Mutating a nanobody against a Marinobacter thioesterase

Target thioesterase: MTSYITTPIQTRMTDFDAYGHINNVSYVNFLEIARVQSFEEVLQVDLSRYTGLTAKTEISYLRPITRETAIAVNMGVNEIGNKSVNLALEVVDANDHSAVFAKAEIVQVTFDLKTGKPCPHTEEMRGQLEALKNGEADFTQAA

Starting nanobody (VHH), numbered sequentially along the chain like the target: QVQLQESGGGLVQAGGSLRLSCAASGNTRGLYVMGWYRQAPGKEREFVAAINRRGSANYADSVKGRFTISRDNAKNTVYLQMNSLKPEDTAVYYCASGMLIYWGQGTQVTVSS

Predicted complex (target, then binder):
């Protein structure tokens, strides 16, 4: 993954199982945090008007995460459809992004809240998704 | 594990006002956009209003000018001020967040003529 947005993740005690490893449900929460924050804060999509509904999540768990590890999620774009986008995500060591704990794909569908129906990406949203996919612009991580 | 709890529903005469609240608790780290939806008997659930973390809001055309959504991010709470209520506003009102992943159980609003 060569072009991506990085979201630092703050873990809580409830994210860990009895063995001291991040539990599977918490990985899904981390991916959701990264996706929502990336779209609203970095890609500047107005989520009060257009949202992205998850159609598919696929996660491969590669290595356990222990309490001492600072983690982040990297999000990039694999493919852009008319109304959908295939997102590539990696849960990584915040201090060494080559250390990958999990890989995921999320397919999300652009949804118009006013009509209650799927819709094409807005022109601005598509342009941002293409720029992220192709590495054509610097993306600033939101606070 | 996010829980959304609505409050403030009730019976009110047409032309009256109600203020709904939705408090989020649990693992609230990803609750950027929050909103209100409603479902009248025999109808599909419909969008009412949503507000993003920065306070930008959007409304369904049927409520624009009468309803105001607001939020208190420190309390993880969203509000819906409903003025000039009409009988057709009668519905169960649901709070939603997390790109429509998390939903409350709903609060009944009944507007009598």
């Amino acid at each position: 993954m060569t072009s991506y947005i990085t979201t630092p993740i703050q873990t809580r005690m409830t994210d860990f199982d009895a063995y001291g490893h991040i539990n599977n449900v918490s990985y899904v929460n981390f991916l959701e945090i990264a996706r929502v924050q990336s779209f609203e804060e970095v890609l500047q999509v107005d989520l009060s008007r257009y949202t992205g509904l998850t159609a598919k999540t696929e996660i491969s768990y590669l290595r356990p995460i222990t309490r001492e590890t600072a983690i982040a999620v990297n999000m990039g774009v694999n493919e852009i459809g008319n109304k959908s986008v295939n997102l590539a995500l990696e849960v990584v060591d915040a201090n060494d992004h080559s250390a990958v704990f999990a890989k995921a794909e999320i397919v999300q569908v652009t949804f118009d809240l006013k009509t209650g129906k799927p819709c094409p990406h807005t022109e601005e949203m598509r342009g941002q998704l293409e720029a992220l996919k192709n590495g054509e612009a610097d993306f600033t991580q939101a606070a | 594990q996010v829980q959304l709890q609505e409050s403030g529903g009730g019976l009110v005469q047409a032309g009256g006002s109600l203020r709904l609240s939705c408090a989020a608790s649990g693992n609230t780290r990803g609750l950027y956009v929050m909103g209100w939806y409603r479902q009248a008997p025999g109808k599909e659930r419909e969008f009412v209003a949503a507000i993003n973390r920065r306070g930008s809001a959007n409304y369904a055309d049927s409520v624009k000018g009468r309803f105001t959504i607001s939020r208190d991010n420190a309390k993880n709470t969203v509000y819906l001020q409903m003025n000039s209520l009409k009988p057709e506003d009668t519905a169960v009102y649901y709070c939603a967040s997390g790109m429509l992943i998390y939903w409350g159980q709903g609060t009944q609003v009944t507007v009598s003529s």

All structures and binding outcomes here are predictions from a modeled interface, and none is measured.

1. The mutation is N52->S in CDR2, where the asparagine rests against target E40 and hydrogen-bonds to target D46. The predicted effect on binding is positive. S52 hydrogen-bonds to E40, and binder R54 now lies along target E40 and E41, although binder N58 loses hydrogen bonds to target D46 and S48. The shorter side chain may let the loop settle more closely over this acidic patch. This variant becomes the baseline.

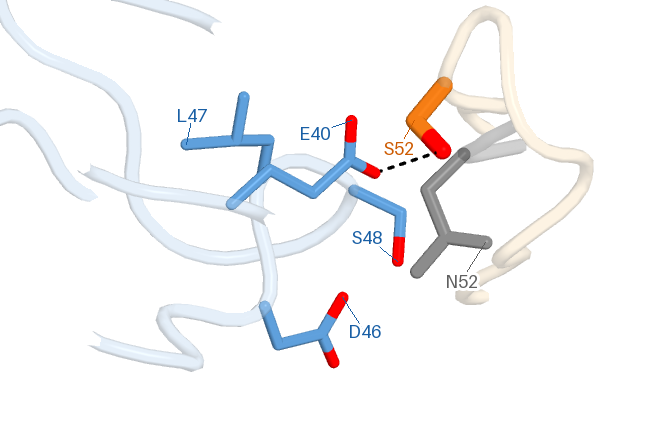
N52->S near target E40, D46 and S48, with the old side chain gray, the new one orange and target residues blue. In every panel, a dashed line is a polar contact in that particular model; the discussion ignores those that don't recur across predictions.

2. This variant combines S56->D, N58->L and Y59->F in CDR2. In the baseline, S56 hydrogen-bonds to target D46, N58 contacts target S48 and R49, and the backbones of N58 and Y59 bond to target S48 and K114, respectively. Predicted binding deteriorates sharply. These hydrogen bonds disappear, although L58 still touches S48 and R49 and reaches K114. D56 puts a negative charge beside target E40 and D46, so repulsion plausibly contributes. The baseline stands.

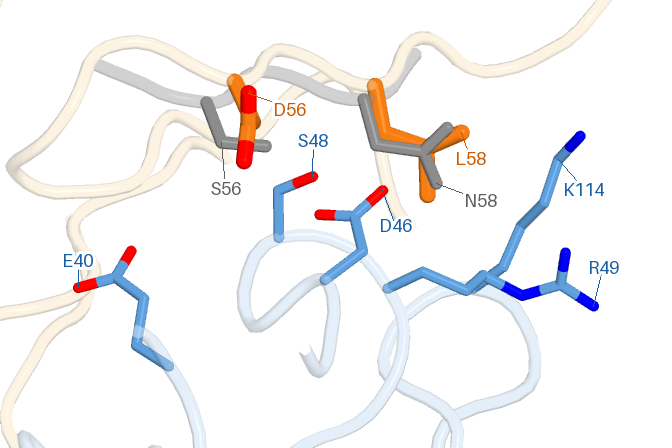
N58->L and S56->D with target E40, D46, S48, R49 and K114.

3. The mutations are R29->D and Y32->L in CDR1, with N58->G. R29 forms a salt bridge with target D15, bonds to the backbone of target Q10 and lies against target R12. Y32 covers target I33 and V36, and N58 meets target S48 and R49. The modeled interaction is greatly weakened, and no reliable binding arrangement emerges. Reversing a charge while trimming contacting side chains may remove too much support at once. The variant is dropped.

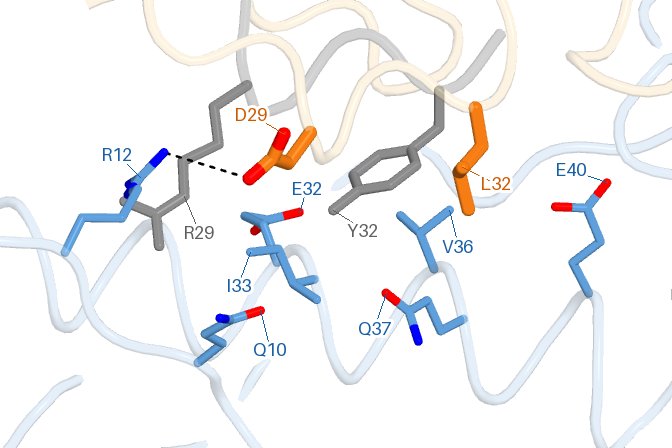
R29->D and Y32->L with target Q10, R12, I33 and V36.

4. Y32->S and S56->T replace the ring over target I33 and V36 and the serine bonded to target D46. In the prediction, the pair appears to compromise binding. S32 hydrogen-bonds to target E40 but no longer covers the nonpolar helix residues. T56 makes a backbone bond to target S48, while binder N58 loses its own. The new polar contact probably cannot repay the lost aromatic packing, though the mutations are not tested separately. Neither is kept.

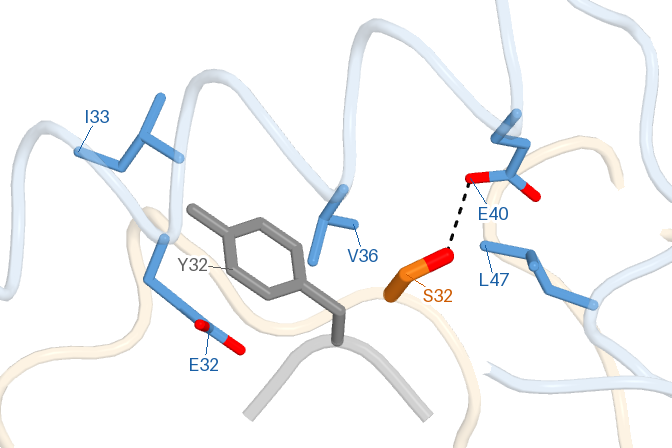
Y32->S with target I33, V36 and E40.

5. The binder is changed by R54->Y, at a CDR2 arginine that lies along target E40 and E41 and forms a salt bridge with E41. A large impairment of binding is predicted. Y54 touches the same glutamates and hydrogen-bonds to E41, while binder N58 loses its backbone bond to target S48. Since the local packing survives, the positive charge is probably what suits this acidic site. R54 stays.

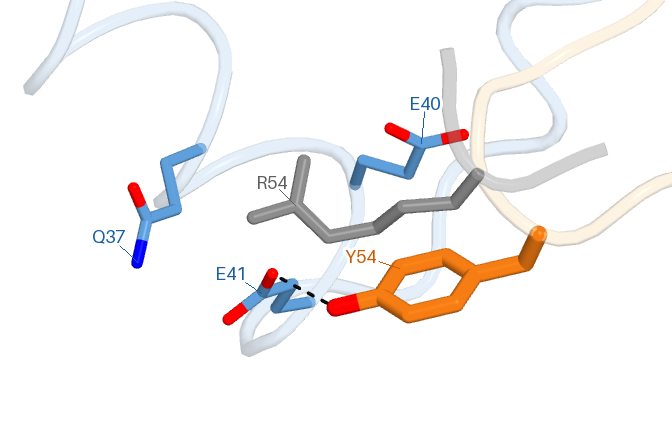
R54->Y with target Q37, E40 and E41.

6. This variant carries G30->Y, the reversion S52->N, and N58->F. G30 in CDR1 has no lasting target contact, S52 bonds to target E40, and N58 sits against target S48 and R49. As far as predicted binding goes, the combination is strongly detrimental, and the model cannot place the binder with confidence. The starting design accommodates N52, so the new aromatic rings are likelier sources of trouble, perhaps through crowding. The baseline is unchanged.

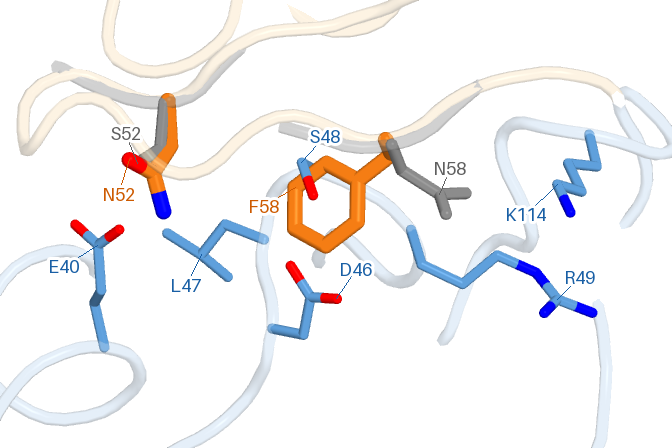
N58->F and S52->N laid onto the baseline pose, with target E40, D46, S48, R49 and K114.

7. A50->R replaces a CDR2 methyl group that rests on target S48. The computed effect on binding is strongly negative, with no dependable pose. Alanine already reaches the target here, so a long, charged side chain probably has too little room against this loop. A50 is retained.

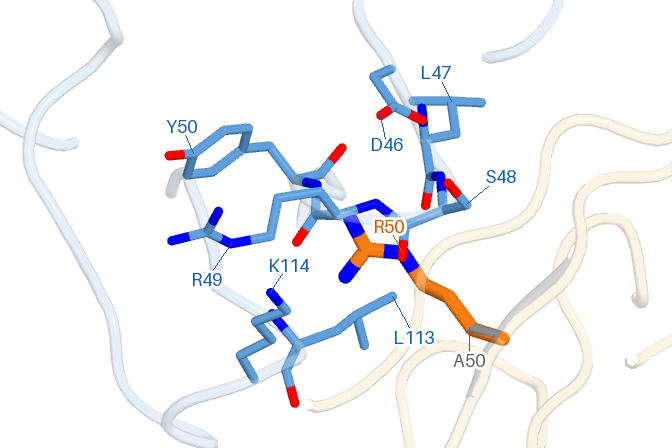
A50->R laid onto the baseline pose, with target D46, L47, S48 and R49.

8. The mutations are R29->H, Y59->Q and, in CDR3, M99->L. R29 engages target Q10, R12 and D15, the Y59 backbone bonds to target K114, and M99 touches target L53. Modeled binding deteriorates. H29 only grazes target N29, and Q59 makes no persistent contact. L99 extends its contacts to target T51 and G52, but this apparently does not offset the polar interactions lost in the other loops. The variant is set aside.

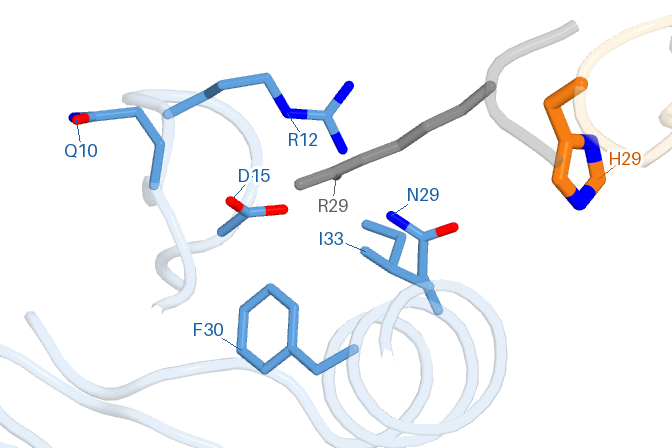
R29->H with target Q10, R12, D15 and N29.

9. R29->H is now combined with I51->N and S56->N in CDR2. R29 holds its salt bridge to target D15, I51 brushes target S48, and S56 bonds to target D46. The predicted interaction is weakened. H29 contacts target R12 and N29 and hydrogen-bonds to R12, but the salt bridge is gone. The new asparagines make only glancing contacts, and binder A50 leaves target S48. A loosened CDR2 may therefore matter as much as the histidine. The baseline holds.

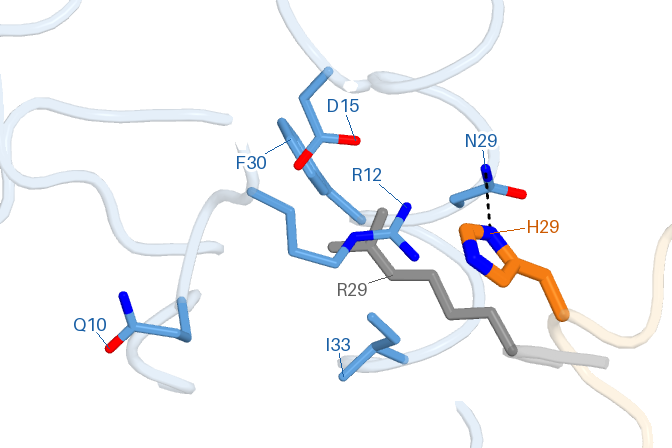
R29->H with target R12, D15 and N29.

10. N27->L and Y32->R alter CDR1, where N27 lightly touches target N29 and Y32 covers target I33 and V36. In the model, the pair appears to compromise binding severely. L27 finds no stable partner, R32 keeps only V36, and binder N58 loses its backbone bond to target S48. A flexible, charged side chain is probably a poor substitute for a ring on this nonpolar patch, though L27 may share the cost. Both mutations are discarded.

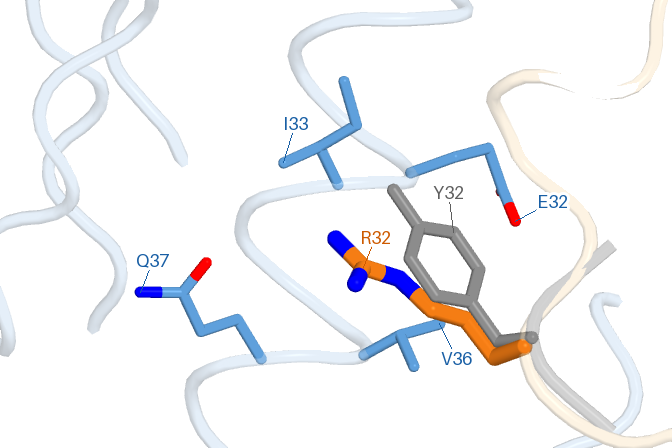
Y32->R with target E32, I33, V36 and Q37.

11. The binder is changed by A57->T and M99->A. A57 in CDR2 just reaches target S48, and M99 lies against target L53. What follows for predicted binding is enhancement. T57 gains a backbone hydrogen bond to S48, and A99 still contacts L53. Binder S56 loses its bond to target D46, and binder D61 its salt bridge to target K114. The smaller residue may let CDR3 sit closer while T57 secures CDR2, but their contributions cannot be separated. This variant is the new baseline.

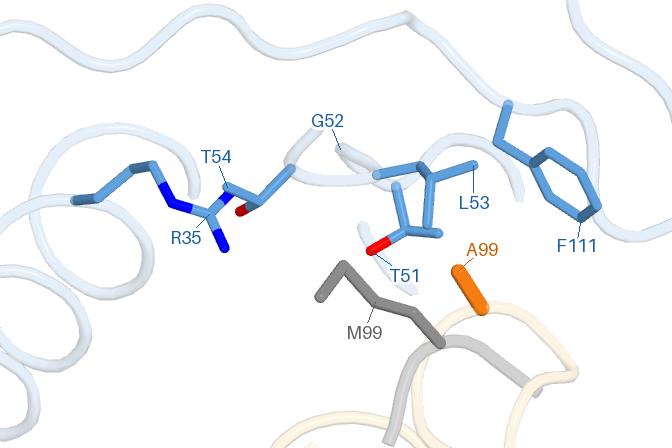
M99->A with target T51, G52, L53 and F111.

12. This variant has R29->F, N58->D and A99->P. R29 touches target R12 and N29 and pairs with target D15. N58 contacts target S48 and R49 and bonds to target K114, and A99 meets target L53. For predicted binding, the set is detrimental. D58 forms a salt bridge with K114 and P99 keeps L53, but F29 has no lasting partner. Binder L31 moves onto target E32, I33 and V36, while binder Y32, V33 and T57 lose contacts. These scattered losses seem to outweigh the gains, and the variant is dropped.

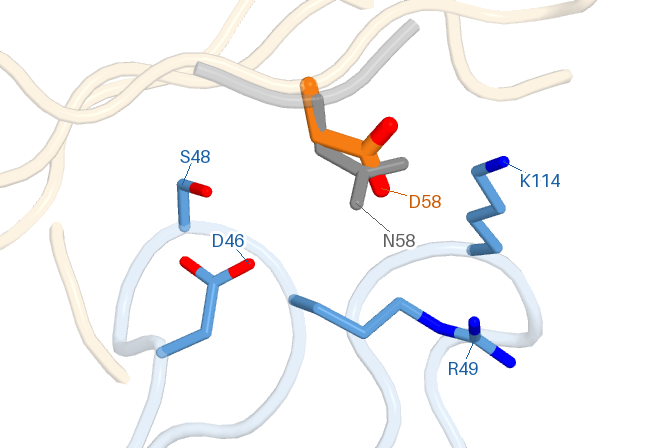
N58->D with target S48, R49 and K114.

13. R29->I, G30->R and L31->A rewrite a stretch of CDR1. R29 engages target R12, D15 and N29, whereas G30 and L31 have no regular target contact. The predicted effect on binding is positive. I29 settles against target E32 and I33, R30 forms a salt bridge with E32, and A31 stays clear of the target. Binder N27 now bonds to target N29, and binder Y32 trades target I33 for packing and a hydrogen bond with target E40. The loop seems to match the helix better, without the arginine that sat near target R12. All three mutations enter the baseline together.

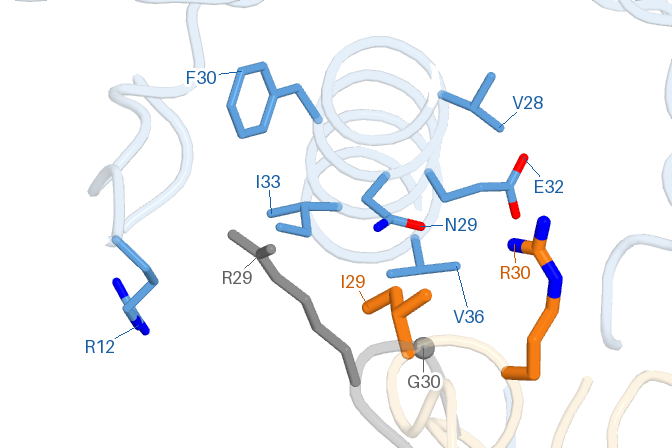
R29->I and G30->R with target R12, N29, E32 and I33.

14. G98->L adds a side chain at a CDR3 glycine that skims target L53. Predicted binding deteriorates greatly. L98 reaches target L113, but the binder shifts, pulling its I29 off target E32 and I33 and its Y32 off target V36. A new salt bridge from binder R53 to target E40 does not compensate. Glycine probably provides the clearance or backbone shape that the baseline pose needs, and it stays.

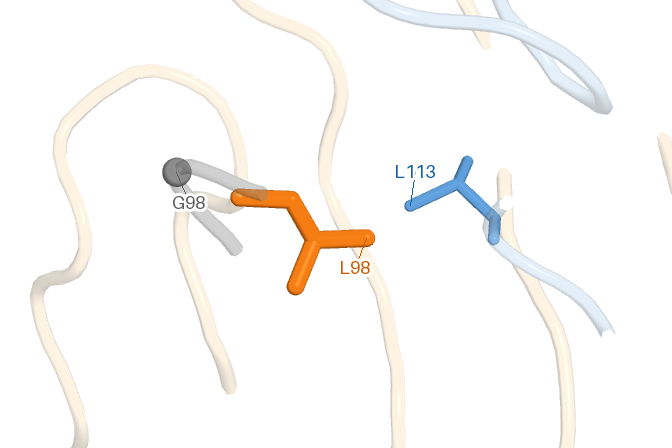
G98->L with target L113.

15. The mutations are A50->P, S52->N and L100->F. A50 rests on target S48, S52 bonds to target E40, and L100 in CDR3 lies against target F111 and L113. The computed interaction is much weakened, and no trustworthy pose is found. Proline could distort the start of CDR2, and phenylalanine could crowd the leucine's site, but there are no contacts to tell these apart. None is adopted.

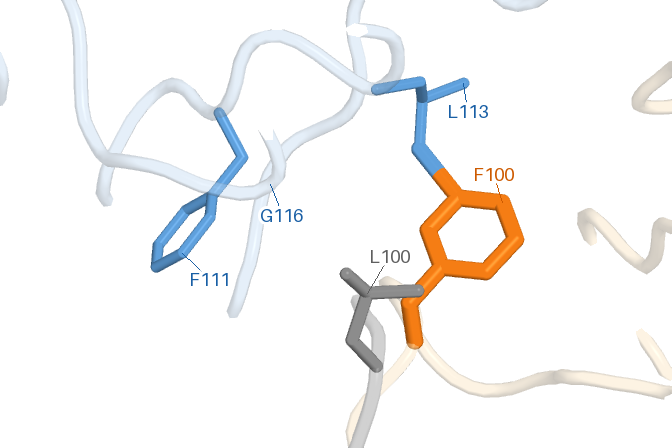
L100->F with target F111, L113 and G116.

16. A99->N replaces the methyl group that contacts target L53 and F111. By the prediction, this appears to compromise binding heavily. N99 only brushes target E32 and L53. The pose shifts, and binder I29 and Y32 again lose their hold on target E32, I33 and V36, while binder R53 pairs with target E40. A larger, polar amide likely fits poorly against this hydrophobic surface. A99 remains.

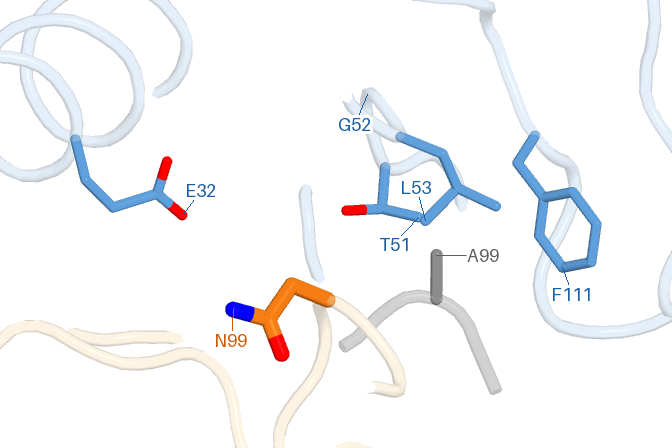
A99->N with target E32, L53 and F111.

17. The binder is changed by N27->Y, Y32->W and A99->L. N27 bonds to target N29, Y32 touches target V36, E40 and L47 and bonds to E40, and A99 meets target L53 and F111. The predicted result is a major impairment of binding. Y27 has no consistent contact, W32 moves to target E32, and L99 to target V36. In the shifted pose, binder I29 leaves the helix and framework Y37 loses its bond to the target L113 backbone. The combined bulk probably displaces the binder. The baseline is kept.

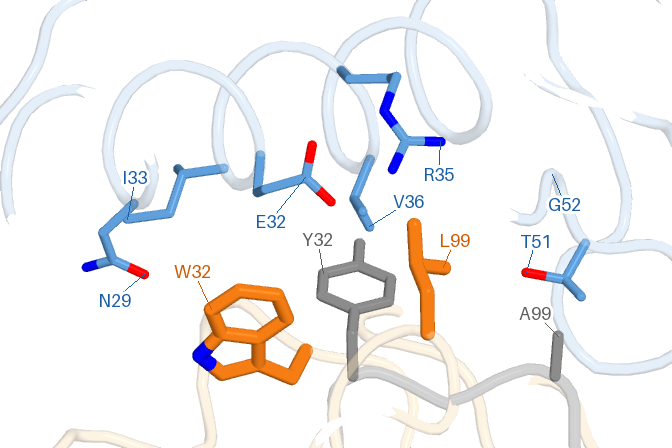
Y32->W and A99->L with target E32, I33 and V36.

18. This variant combines V33->D, R54->N and A99->Y. V33 in CDR1 contacts target L47, R54 pairs with target E41, and A99 touches target L53 and F111. For modeled binding, the combination is highly detrimental, leaving no credible pose. It puts a charge against a leucine, removes a salt bridge and greatly enlarges position 99, any of which could be responsible. It is not carried forward.

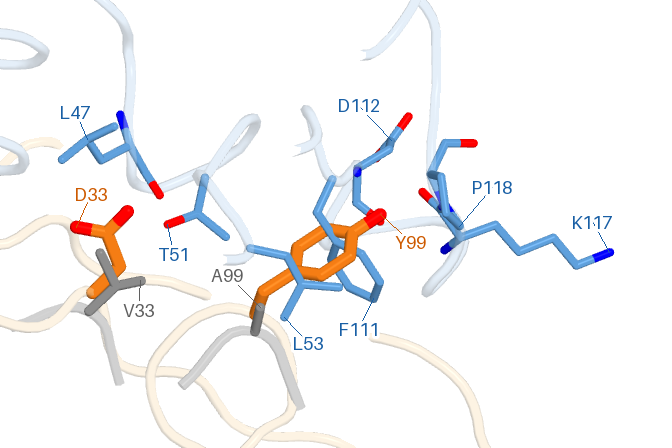
A99->Y and V33->D laid onto the baseline pose, with target L47, L53 and F111.

The best design is variant 13, which carries R29->I, G30->R, L31->A, N52->S, A57->T and M99->A. Its interface is modeled with confidence, and it is predicted to bind far better than the starting nanobody.

Final sequence: QVQLQESGGGLVQAGGSLRLSCAASGNTIRAYVMGWYRQAPGKEREFVAAISRRGSTNYADSVKGRFTISRDNAKNTVYLQMNSLKPEDTAVYYCASGALIYWGQGTQVTVSS

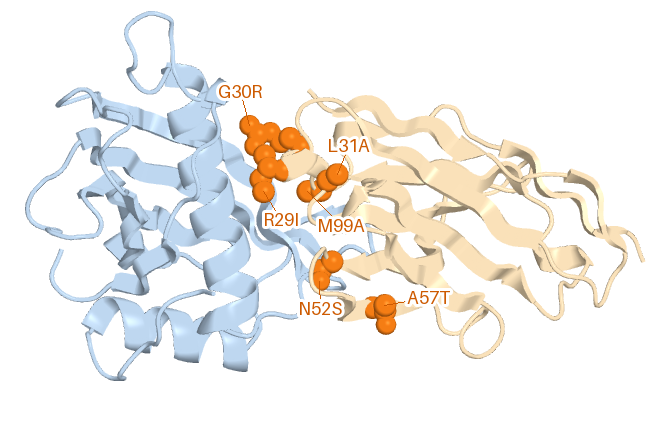
The final complex, with the target pale blue, the binder pale orange and the side chains that differ from the start as orange spheres.

Along the target helix, the predictions favor nonpolar cover for I33 and V36, supplied by binder I29 and Y32, and positive charge opposite E32 and E41, supplied by binder R30 and R54. Around target E40 they favor hydroxyl groups, from binder Y32, S52 and S56. The evidence is most direct for S52 and R54, which are tested through single mutations.

At the target loop containing L47 and S48, the favored arrangement has binder V33 against the leucine, a small A50 against the serine, and backbone hydrogen bonds from binder T57 and N58. Target K114 takes hydrogen bonds from binder N58 and Y59, while framework Y37 and F47 engage target L113. The hydrophobic surface of target L53, F111 and L113 is best matched by a compact CDR3, with G98 and A99 followed by the aliphatic L100 and I101.

The predictions argue against bulk at binder positions 50 and 98, a polar amide at 99, and losing the charge at 54. Less directly, since these mutations come in combinations, they disfavor replacing Y32 or N58 and placing an acid near target E40 and D46. A new contact, even a salt bridge, does not improve predicted binding in the variants that also pull CDR1 off the helix.